Scientist: The target is a chromo domain-containing protein from Fusarium.

Its sequence is: MAANNQNNQQFEIDCFVCHRVNRRERTVEILVKWADHSEPTWEPEAVLQETADRTLYDYWSDRGGRGRATRLREYHVFRILAKGWNRGQWRFHCQWVGYSTSGDDTTWEPESKVKRIAPAAVAEWDASQAATNRASANQNAPAVNP

The starting minibinder is: MSSSSSRRRRYLIRFRLLDEDGNELEATLRVKSPEEKLGIIIFAEVSRAPDFVVLGVEIEELD

This is the structural model for those sequences.
Amino acid sequence: MAANNQNNQQFEIDCFVCHRVNRRERTVEILVKWADHSEPTWEPEAVLQETADRTLYDYWSDRGGRGRATRLREYHVFRILAKGWNRGQWRFHCQWVGYSTSGDDTTWEPESKVKRIAPAAVAEWDASQAATNRASANQNAPAVNP
Amino acid sequence: MSSSSSRRRRYLIRFRLLDEDGNELEATLRVKSPEEKLGIIIFAEVSRAPDFVVLGVEIEELD
């Protein structure tokens, strides 16, 4: 029983080898070397940002930045960090695919623009806010009798 | 009977490299290979050149 605790076969990353750019989609795949020595595979950058974000940011930093390495000028929203009133309108605080959450890497974009360019990110934001609102309502709800 | 995944096609692989002095270089490799084997081929080539940082790879199908 205890002897097999070491058999947890997670998909551990050894390193990111290189990348390729899909110019039509403006997306990036990274060739991943796996710790278990299986054949390297091409993985979407956005998926790696969810599971190994620090490794991804280090990879780009080692190459002089994502812009230099990919020559991409257009970006995809990775996720929405906040919503607020900013420069005269409602805006989303956006994290971009391939970029960290730091202030130099994120931007505040008009709500209407983000709804147009990243409807999936908005849906995830809305779902997260609904969960937060339910938690707050439960704190303020009167005691419910049995 | 074989699926398209086993077909060998010709590829030109362009490597953008950074040397120890900070100079950018380009190297190219022509291969005939199934598409699914390009990853291991590229990994092998990168492994043979540890003194360079690979800034990026472009793959062009020639056929």

Where does it sit?

Colleague: Its third strand pairs with the target's backbone at His19, near target Arg23, Arg63, Arg68 and Arg71. Its helix covers a hydrophobic patch formed by target Val17, Leu31, Pro40 and Trp42. All structures and outcomes here come from computation, with nothing measured experimentally.

Scientist: Binder Phe43, in the helix, rests against target Val17, Lys33 and Pro40. What does Phe43 to Tyr do?

Colleague: It is predicted to strengthen binding, and this mutant becomes the parent, the design that further mutations build on. Tyrosine touches the same residues, so the contacts don't explain the gain. Its hydroxyl may suit the polar surroundings of Lys33.

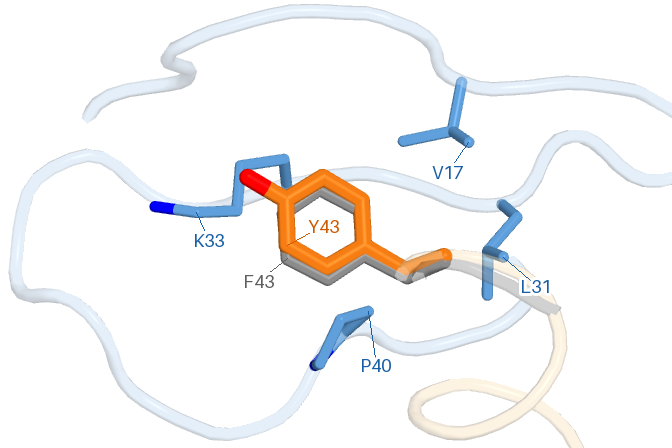
Binder Phe43 to Tyr, with the old side chain gray, the new one orange, and target Val17, Leu31, Lys33 and Pro40 blue. These views use one predicted model apiece and draw its polar contacts as dashes; a bond that most other predictions lack is treated as absent in the text.

Scientist: In the third strand, binder Gly56 only grazes target His19. What about Gly56 to Glu?

Colleague: The modelled interaction gets much stronger, making this the new parent. Glutamate lies against target Val21 and forms salt bridges with Arg23 and Arg71. Target Arg71 also exchanges its bridge to binder Glu24 for one to Glu58. An acid between the arginines probably supplies both complementary charge and packing that glycine cannot.

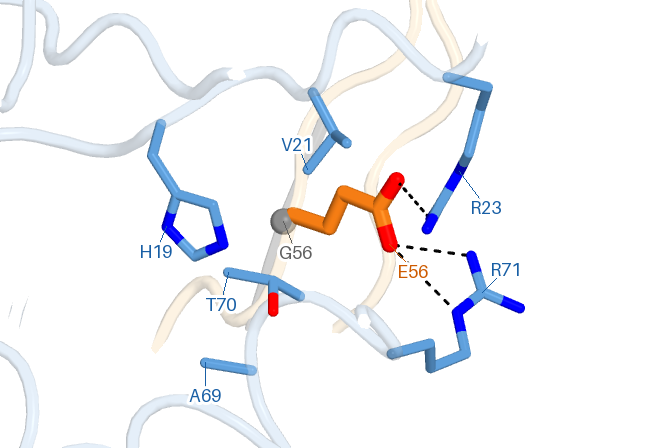
Binder Gly56 to Glu, with target His19, Val21, Arg23 and Arg71.

Scientist: The binder's helix meets target Leu31 through Ile42, and its third strand meets target Arg63 through Val53. Suppose we combine Ile42 to Val and Val53 to Leu?

Colleague: That is predicted to diminish binding greatly, so the parent stays. The mutant cannot be placed reliably on the target, and this pair alone doesn't reveal which mutation is responsible.

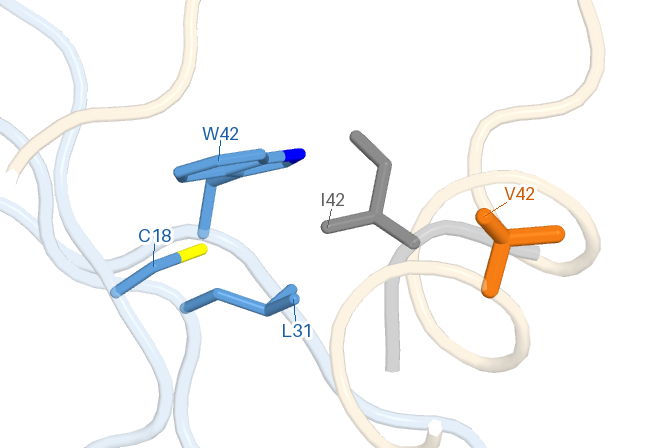
Binder Ile42 to Val, overlaid on the parent's pose, with target Cys18, Leu31 and Trp42.

Scientist: Binder Leu18, in the first strand, just brushes target Arg68, while binder Val46, in the helix, contacts target Val17. How do Leu18 to Phe and Val46 to Leu fare together?

Colleague: They are predicted to boost binding, and both enter the parent. Phe18 lies against target Arg68, and Leu46 meets target Cys18 instead of Val17. An aromatic ring can stack with arginine, and leucine reaches farther than valine, so either or both could contribute.

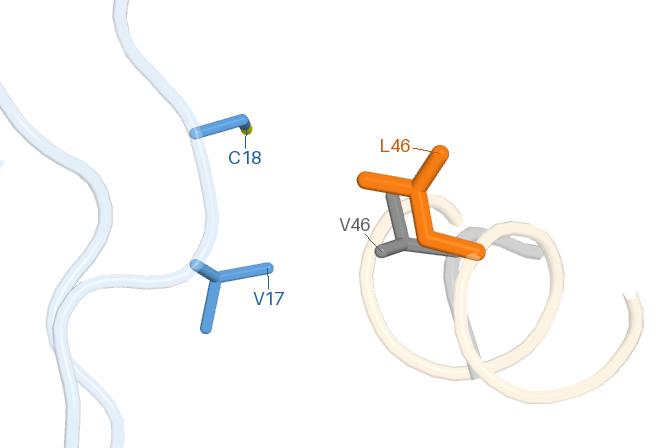
Binder Val46 to Leu, with target Val17 and Cys18.

Scientist: In this parent, binder Ile42 touches target Leu31 and Trp42. What happens with Ile42 to Val alone?

Colleague: The modelled interaction gets far weaker, and isoleucine stays. Valine keeps Leu31 but loses Trp42, and binder Arg16 loses its hydrogen bond to the backbone of target Arg68. Isoleucine's extra carbon apparently helps seat the helix on the hydrophobic patch.

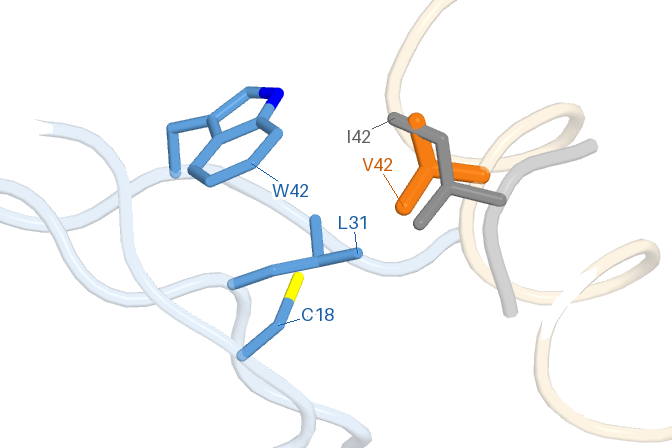
Binder Ile42 to Val, with target Cys18, Leu31 and Trp42.

Scientist: Binder Phe18 leans on the positively charged target Arg68. What of Phe18 to Glu?

Colleague: It is predicted to weaken binding sharply and is dropped. Glutamate does form a salt bridge with Arg68, which binder Leu55 now touches too, but binder Glu56 loses target Val21. The charge pair seems a poor substitute for the ring's broad face.

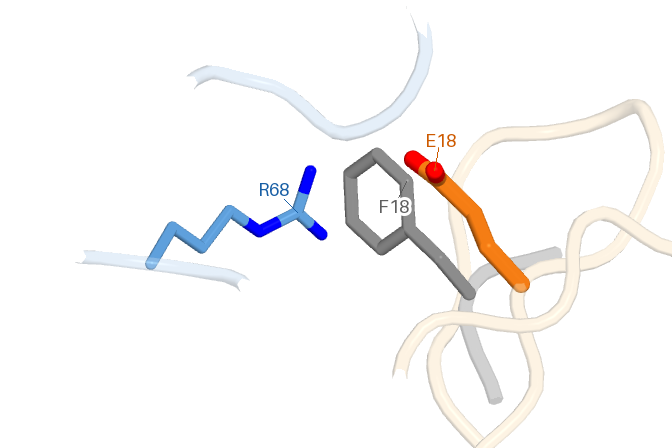
Binder Phe18 to Glu, with target Arg68.

Scientist: Gly39, in the binder's helix, makes only glancing contact with target Leu31 and Pro40. And Gly39 to Ala?

Colleague: Predicted binding weakens greatly, so glycine remains. No dependable bound arrangement emerges, leaving no new contacts to inspect. Perhaps the helix approaches the target too closely here to fit even a methyl group.

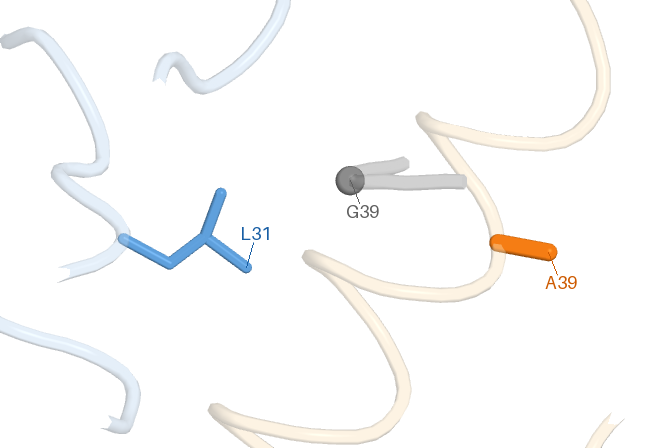
Binder Gly39 to Ala, overlaid on the parent's pose, with target Leu31.

Scientist: Binder Thr28, in the second strand, has no consistent contact with the target. What does Thr28 to Ser do?

Colleague: The modelled interaction is essentially unchanged, and the parent keeps threonine. Serine makes no lasting contact either, which probably explains the tolerance.

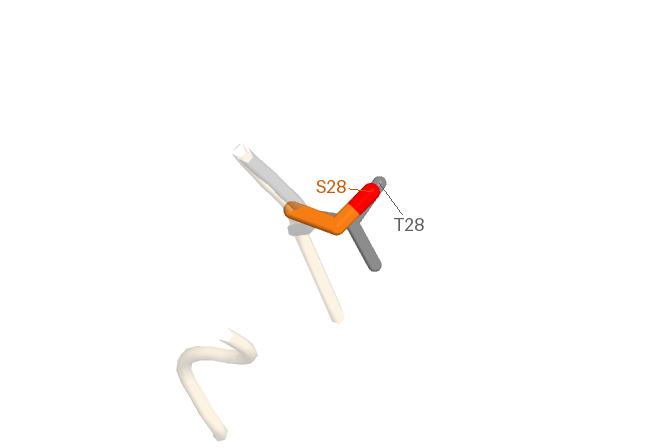
Binder Thr28 to Ser, with no target residue near enough to draw.

Scientist: What about Gly39 to Ala with Leu46 to Val? In the binder's helix, the glycine skims target Leu31 and Pro40, and the leucine touches target Cys18.

Colleague: The pair is predicted to diminish binding severely, and neither is kept. The binder's placement is uncertain. Alanine alone already causes a large loss, so this says little about valine.

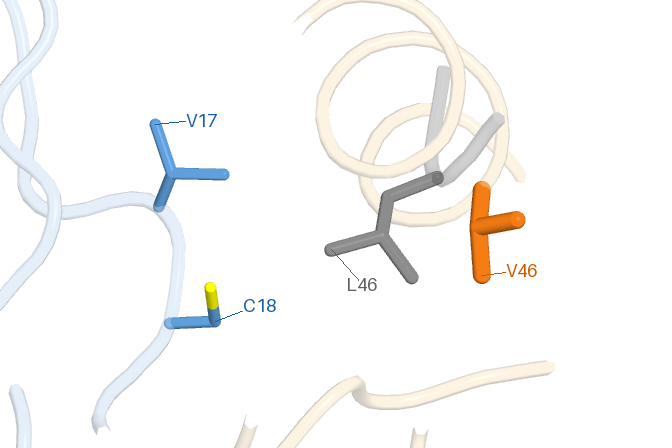
Binder Leu46 to Val, overlaid on the parent's pose, with target Val17 and Cys18.

Scientist: Binder Val53 sits against target Arg63. How does Val53 to Leu fare by itself?

Colleague: The modelled interaction gets weaker, so valine stays. Leucine still touches Arg63, and the contacts offer no explanation. Valine branches close to the backbone, which may suit a strand better.

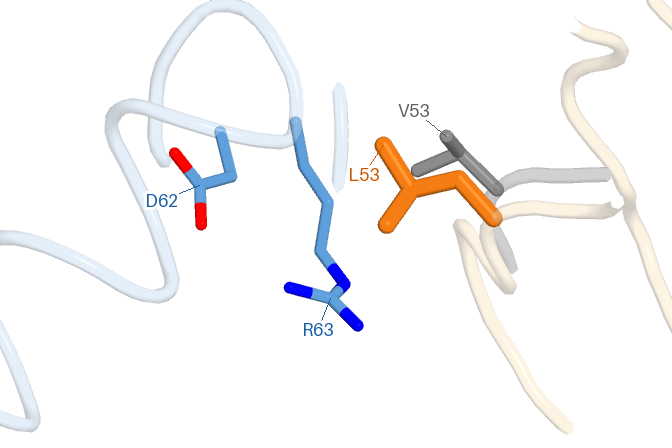
Binder Val53 to Leu, with target Asp62 and Arg63.

Scientist: Binder Tyr43 spans target Val17, Lys33 and Pro40. What follows from Tyr43 to Glu?

Colleague: It is predicted to weaken binding, and the parent retains tyrosine. Glutamate still touches Lys33 and adds a salt bridge to it, but gives up Val17 and Pro40. Covering those nonpolar residues with a ring is probably worth more than pairing with the lysine.

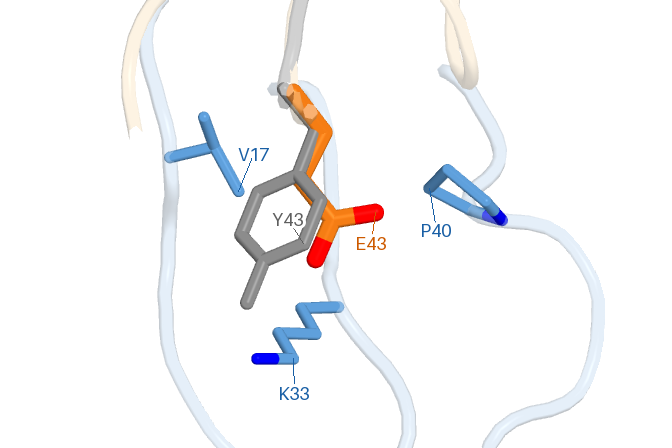
Binder Tyr43 to Glu, with target Val17, Lys33 and Pro40.

Scientist: Also in the helix, binder Ile40 contacts target Pro40. What about Ile40 to Val?

Colleague: Predicted binding holds about level, and the parent stands. Valine touches target Glu39 instead, so this spot seems to accommodate either branched side chain.

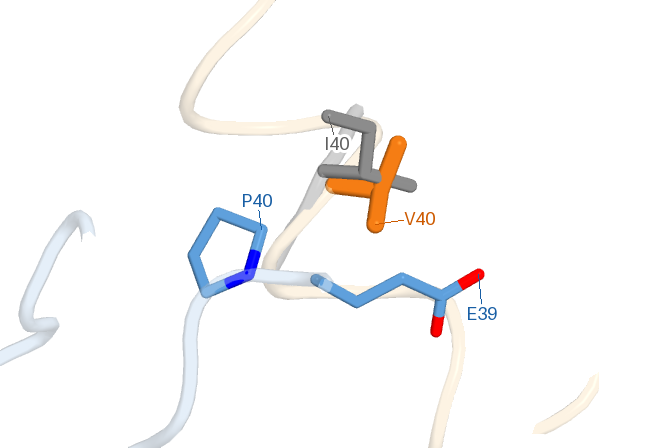
Binder Ile40 to Val, with target Glu39 and Pro40.

Scientist: Back at the binder ring lying on target Arg68, what does Phe18 to Trp do?

Colleague: That mutation is predicted to diminish binding and isn't carried forward. Tryptophan keeps Arg68 and also reaches target Arg63 and Gly64, so lost contact isn't the explanation. The bulkier ring may fit less comfortably.

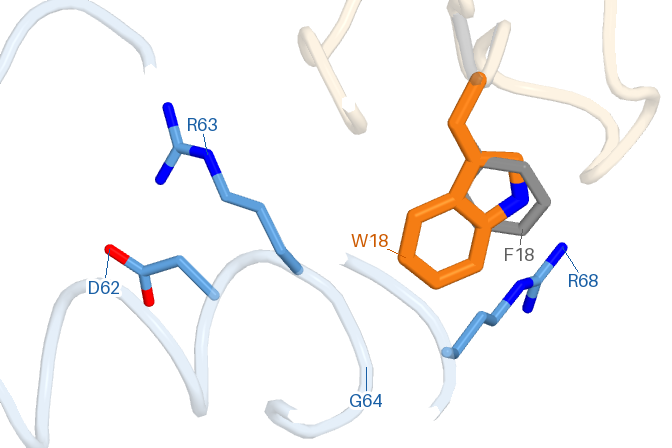
Binder Phe18 to Trp, with target Asp62, Arg63, Gly64 and Arg68.

Scientist: Take Phe18 to Glu with Ile42 to Val, where the binder's ring meets target Arg68 and its isoleucine meets target Leu31 and Trp42. What then?

Colleague: The modelled interaction gets much weaker, leaving the parent in place. Glutamate pairs with Arg68, valine touches only Leu31, and binder Val53 and Leu55 stop packing against target Arg63. Each mutation is costly alone, so both probably contribute.

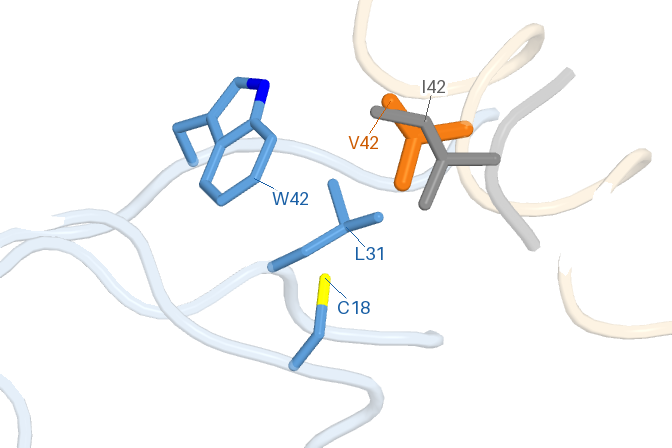
Binder Ile42 to Val in the double mutant, with target Cys18, Leu31 and Trp42.

Scientist: And Gly39 to Ala with Val53 to Leu? The binder's glycine lightly contacts target Leu31 and Pro40, and its valine rests on target Arg63.

Colleague: Together they are predicted to weaken binding greatly, and both are set aside. There is no trustworthy pose, as with the other mutants carrying Ala39, so alanine is the likely main cause.

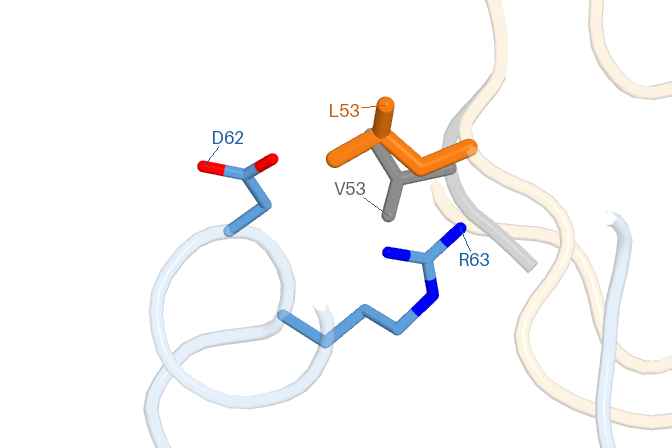
Binder Val53 to Leu, overlaid on the parent's pose, with target Asp62 and Arg63.

Scientist: Binder Phe18 and Leu46 contact target Arg68 and Cys18, respectively. What happens with Phe18 to Lys plus Leu46 to Val?

Colleague: The modelled interaction becomes far weaker, so the parent is kept. Lysine leaves Arg68 and only grazes target Asp62 and Arg63, while valine returns to target Val17. Replacing a ring with a positive charge among arginines plausibly hurts, but the two effects can't be separated.

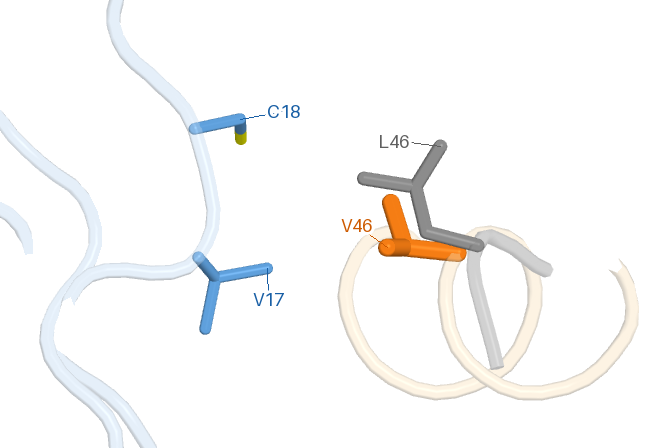
Binder Leu46 to Val, with target Val17 and Cys18.

Scientist: Which design is best overall?

Colleague: The one carrying Phe43 to Tyr, Gly56 to Glu, Leu18 to Phe and Val46 to Leu. Its modelled interaction is much stronger than the starting design's, and its interface is predicted with confidence.

Its sequence is: MSSSSSRRRRYLIRFRLFDEDGNELEATLRVKSPEEKLGIIIYAELSRAPDFVVLEVEIEELD

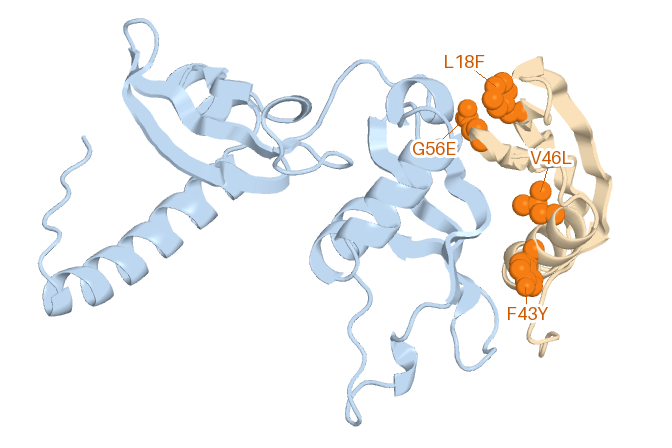
The final complex, with the target pale blue, the binder pale orange, and side chains that differ from the start as orange spheres.

Scientist: So what does this target want from a binder?

Colleague: The predictions favor a strand that hydrogen bonds to target His19 and Arg63, with binder Glu56 reaching target Arg23 and Arg71, Glu58 alongside, and valine rather than leucine at binder position 53.

In the binder's helix, they favor tiny Gly39, Ile42 against target Leu31 and Trp42, and Tyr43 across target Val17, Lys33 and Pro40. Binder position 18 does best with phenylalanine against target Arg68. Binder Leu46 meets target Cys18, though its own benefit is never isolated, and binder positions 28 and 40 tolerate conservative changes.

They disfavor enlarging binder Gly39 or Phe18, shortening Ile42, and trading either interface ring for a charge. An acid improves predicted binding where it adds to the packing, and weakens it where it replaces a ring, even when a salt bridge forms.